Side-chain changes in a minibinder against a WXG100 family protein

The target, a WXG100 family type VII secretion target from Floccifex, presents a long, mostly helical surface on which methionines, leucines and aromatic rings lie among polar and charged groups. The chemical problem is to cover the nonpolar side chains without leaving polar ones buried and unpartnered. The structures described here are predictions, and every outcome is calculated from their interfaces rather than measured.

Target sequence: MLQISYEDVSQYANQMSALKLQMMDTFSQIQMQMNSIMDIWNSPASIKFQEEFQLLVPAFSSFVEIMELYAQFLSQTAFTYKENEEMLTSAIGS

The starting binder, of 86 residues in three helices: MTVSIIIELLEKLEEVREILKEMQEIDKELKELRSDRDDSPPPDEKNDRISEDASQIIEALRELRRKNKEFARQLFLAIIAQAEER

Backbone model:
């Protein structure tokens, strides 16, 4: 039976942080593209689409915060696993 | 052209969806693997719900994409109408 190691959890924490940064970057690009549409084409259709996108903005912002908290939780979990594994190794080797 | 900007926006919305799906897969794998360790810190309620929160955003993105396709279709029809006007 194989257990997840502290190194595995640390790598998942890094992956979660990278995904958070990708989400922030992609969301920023979406915001810029929405502004570009309004600068070029200002019509009832484009205004409606912009309004519907703006309803999603708080959800994206909240989720980015949760992704950061999850990455921090995984880093702390990896630290806990590392301490326990080092303690067990020391007990055996002593 | 306005239509190409809308198409690029659809691609970026799909990119967000792909990020959310990848995160859900990571969360699933972690929950399965961590269940074998009894020294895991207790999960925070917000972290525990991350896959459900991602699913809610994915569903909202699906609806926005559906409406964006309708928006793009209406824009295309407006362009055709302008050409037929003279």

Every change is to the binder, and each variant is made from and compared with the current lead, initially this starting design.

With D39G, computed binding goes down sharply. In the loop after the first helix, D39 lies against target Y81 and hydrogen-bonds to target N84, whereas glycine makes no lasting contact. Binder D36 and R37 also lose their hold on target Q3 and the I4 backbone, suggesting that the aspartate helps organize the whole loop.

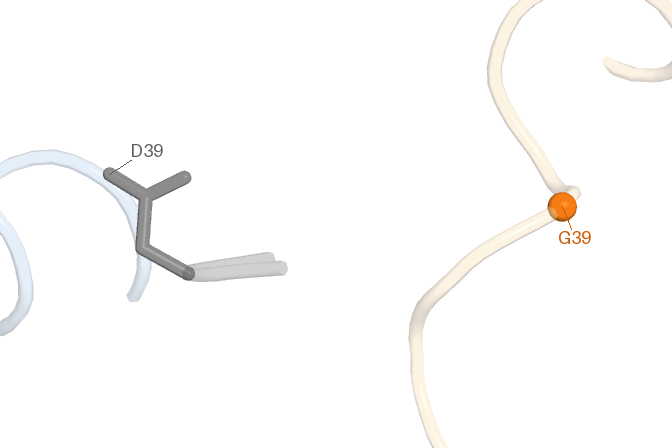
D39G, with the old binder laid onto the new pose, the old side chain gray and the new one orange; target residues, blue in these close-ups, are here too distant to be drawn. Here and below, any dashes link polar atoms that lie close in one sampled model; only those that persist from model to model count as bonds in the text.

The variant combining R37Y and L64F is predicted to bind worse. Loop residue R37 touches target Q3, I4 and Y81, hydrogen-bonds to the I4 backbone and forms a salt bridge with target E85. Tyrosine retains only Y81, and binder D39 loses its contacts too. In the second helix, F64 keeps the leucine's contacts with target E52, F53 and L56 but loses F49. The missing charge is a plausible cause, although the two changes cannot be separated.

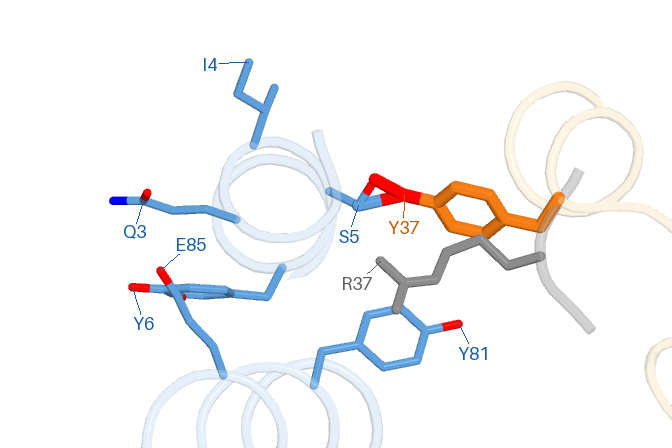
R37Y beside target Q3, I4, Y81 and E85.

R37A alone is predicted to bind far worse. Alanine reaches none of the arginine's partners, and binder R34, D36 and D39 lose contacts as well. The long, positively charged side chain appears to tie the loop to both ends of the target chain.

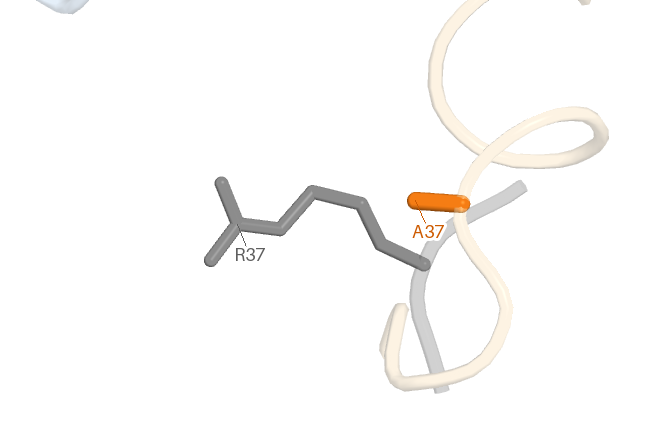
R37A, with the old binder laid onto the new pose and no target residue near enough to draw.

D36S together with N68L lowers computed binding greatly. The binder docks differently: the backbone hydrogen bond from position 36, at the end of the first helix, to target Q3 disappears, and position 68, in the second loop, moves from target F49 to F60. A new nonpolar side chain may encourage a competing arrangement, but either change could be responsible.

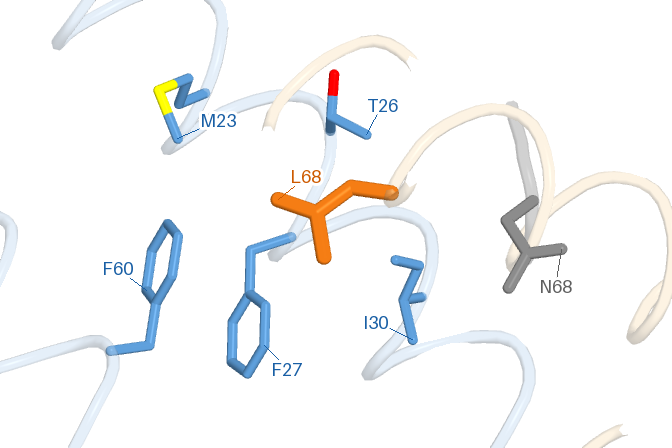
N68L near target M23, T26, F27, I30 and F60, with the old binder laid onto the new pose.

For E22D with R37Q, computed binding falls a long way. No reliable docking is found, so the new contacts are unknown. Aspartate shortens a first-helix side chain that rested against target L19, and glutamine cannot form the salt bridge with target E85. The latter fits the other replacements of R37, all of which remove its charge.

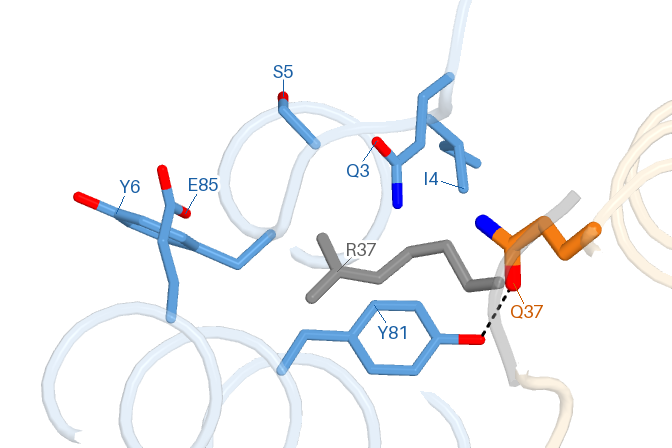
R37Q with target Q3, I4, Y81 and E85.

L64S is predicted to bind much worse, and the binder's placement becomes uncertain. The leucine sits among target F49, E52, F53 and L56. A small, polar serine would probably leave this largely nonpolar patch uncovered.

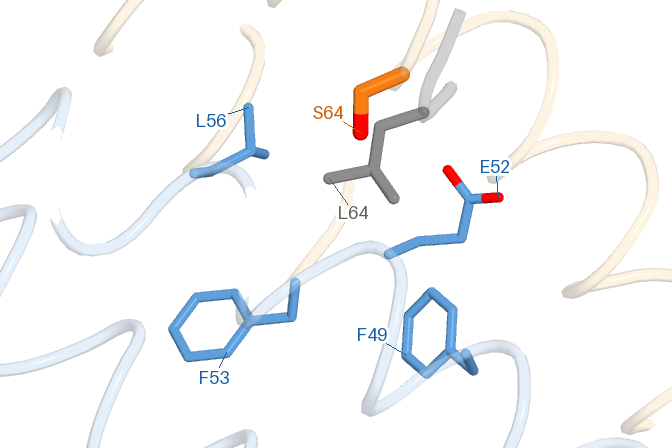
L64S among target F49, E52, F53 and L56.

D27P sends computed binding steeply down, again without a dependable model of the complex. D27 lies against target Y70 and hydrogen-bonds to it. Proline cannot supply that side-chain bond and, lacking a backbone NH, is likely to distort the first helix.

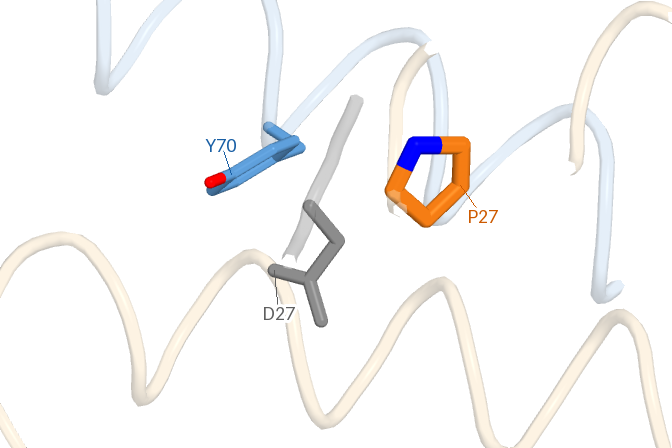
D27P next to target Y70.

The pair L20V and N68M is predicted to bind worse. The binder adopts another orientation, with position 20 in the first helix exchanging target M23 and F63 for L56, and position 68 exchanging target F49 for T26, F27 and F60. Both nonpolar replacements of N68 thus accompany a move toward F60, though neither is tested alone.

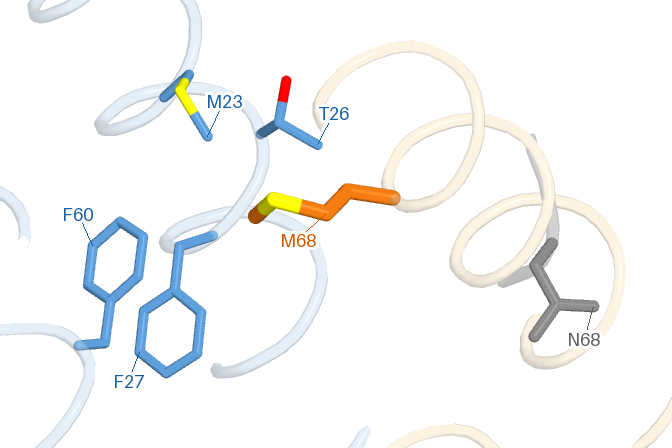
N68M near target M23, T26, F27 and F60, with the old binder laid onto the new pose.

Computed binding drops heavily with L9R and L33N, and no convincing complex emerges. Both leucines belong to the first helix, L9 meeting target I30, M34 and F49, and L33 meeting target I4. Placing charged or polar groups against these nonpolar partners is presumably costly, but each change's share is unknown.

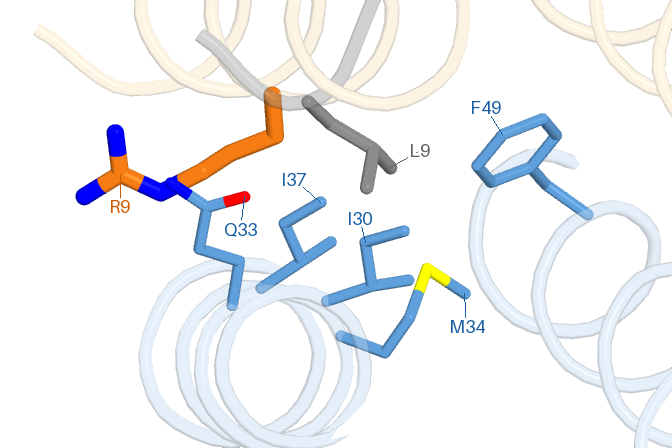
L9R beside target I30, Q33, M34, I37 and F49, with the variant laid onto the earlier design's pose.

D53Q is predicted to bind better and becomes the current lead. This second-helix position touches target F63 both before and after, so the contacts alone do not explain the gain. A neutral amide may be easier to accommodate beside the ring than a carboxylate, and glutamine generally suits helices better than aspartate does.

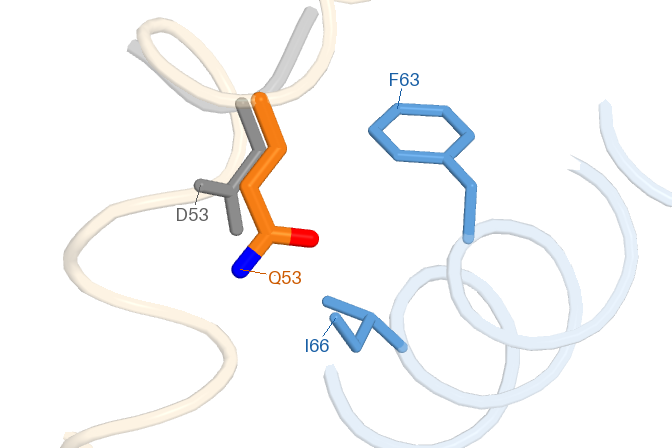
D53Q beside target F63 and I66.

Adding L30S and I58S raises computed binding, and both are carried forward with D53Q. In the first helix, S30 keeps the leucine's contact with target Y12 but gives up L74, while position 58 in the second helix has no persistent target contact in either form. Binder L9 now reaches target Q33, binder L13 reaches target F53, and binder E15 hydrogen-bonds to target T26. Contacts from binder I5 to target I37, and from binder D36 and R37 to target Q3, are lost. The first helix may settle more favorably, but neither serine can be credited individually.

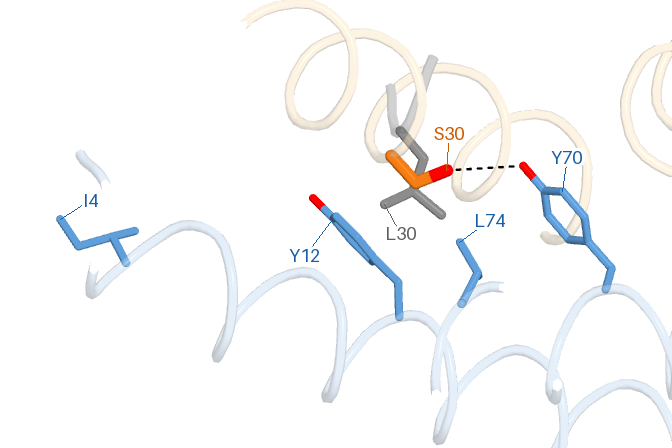
L30S with target I4, Y12, Y70 and L74.

L13K with N47I is predicted to bind far worse than the current lead. L13 in the first helix meets target I30 and F53, and N47 in the second meets target Y70. The variant docks differently, with neither replacement maintaining contact. The cost of burying lysine between nonpolar residues could explain this, although N47I may contribute.

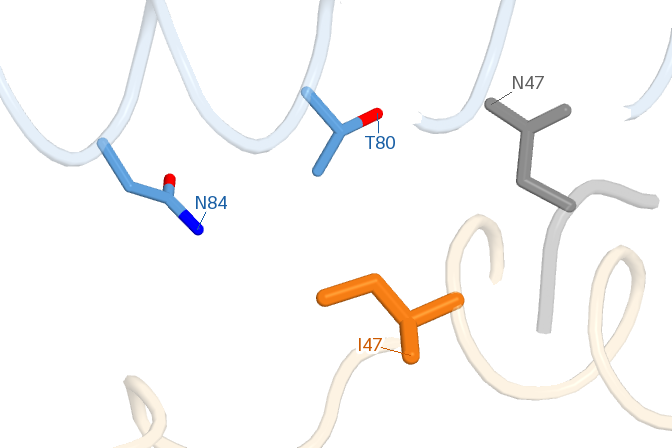
N47I near target T80 and N84, with the old binder laid onto the new pose.

With V16M and Q74M, computed binding goes far down and the docking is unresolved. V16 in the first helix fits against target M23, T26 and F60, while Q74 in the third touches target W41 and hydrogen-bonds to S43. Methionine might crowd the former site and cannot reproduce the amide's bonding at the latter.

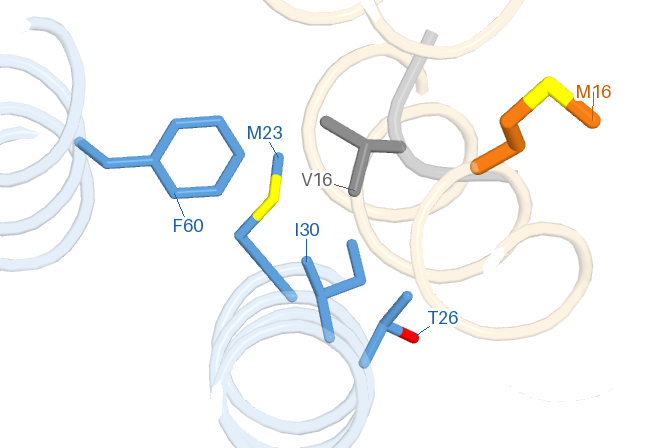
V16M among target M23, T26, I30 and F60, with the variant laid onto the earlier design's pose.

The single change K67L is predicted to bind much worse. At the end of the second helix, K67 has a backbone hydrogen bond with target K48. Leucine instead presses against target K48, F49 and E52, but the binder shifts, separating its I5 from target Q33 and its I6 from target I37 and W41. The local packing seems to come at the expense of the first helix.

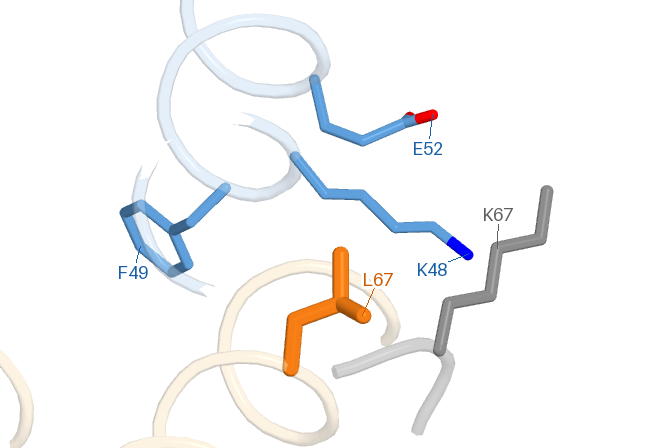
L67 from the K67L change beside target K48, F49 and E52, with the old binder laid onto the new pose.

Computed binding goes down with L20F. The ring keeps the leucine's partners, target M23 and F63. Elsewhere, binder I5, K12 and M23 gain contacts, while binder I6 loses target I37 and W41 and binder L9 loses target Q33. The extra bulk may nudge the first helix into a poorer fit.

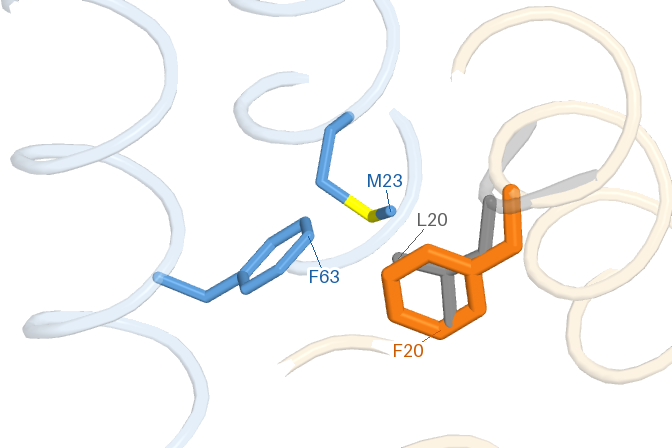
L20F against target M23 and F63.

L9I with E85M leaves computed binding about the same, and the current lead is retained. I9 still touches target Q33 and M34, trades I30 for I37 and F49, and loses the backbone hydrogen bond with Q33. Binder position 85, in the third helix, stays clear of the target. Gains and losses appear to balance, suggesting that position 9 tolerates another aliphatic side chain.

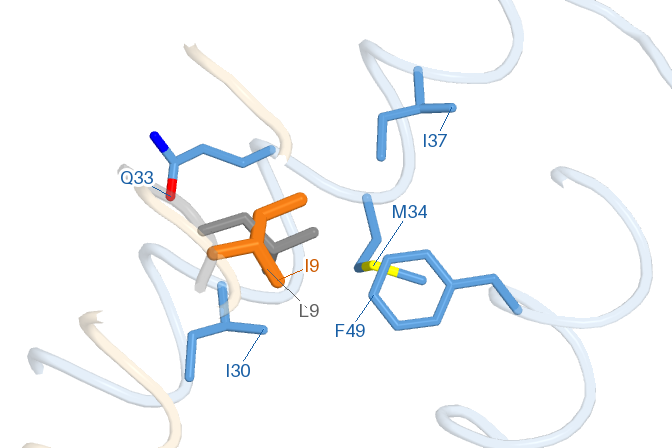
L9I among target I30, Q33, M34, I37 and F49.

The best design overall carries L30S, D53Q and I58S. It is predicted to bind far better than the starting design, and its interface is modelled with confidence.

Final sequence: MTVSIIIELLEKLEEVREILKEMQEIDKESKELRSDRDDSPPPDEKNDRISEQASQISEALRELRRKNKEFARQLFLAIIAQAEER

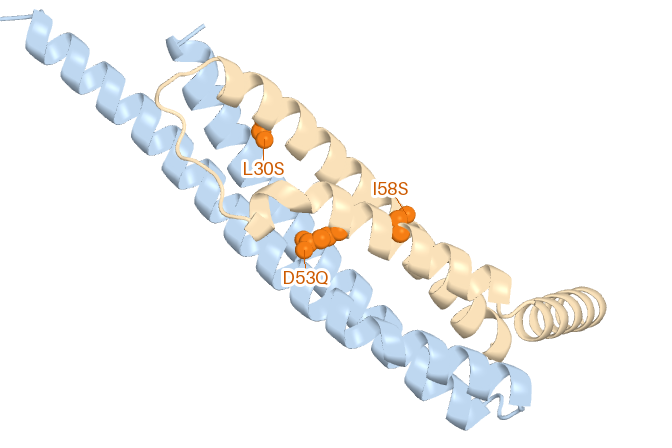
The final complex, with the target pale blue, the binder pale orange and the side chains that differ from the start as orange spheres.

For this target, the predictions favor a long strip of medium-sized aliphatic side chains. Binder L9 and L13 cover the region around target I30, M34 and F53, binder V16 and L20 cover target M23, F60 and F63, and binder L64 covers target F49 and F53. Polar anchors complete the interface: binder R37 with target E85, D39 with target N84, and D27 with target Y70. Neutral glutamine is preferred to aspartate at position 53, and serines at 30 and 58 are favored as a pair.

The clearest things to avoid are stripping the side chain from 37 or 39, proline at 27, serine at 64, phenylalanine at 20 and leucine at 67. Charges at 9 or 13 and nonpolar replacements at 68 or 74 also look unfavorable, though that evidence comes only from paired changes.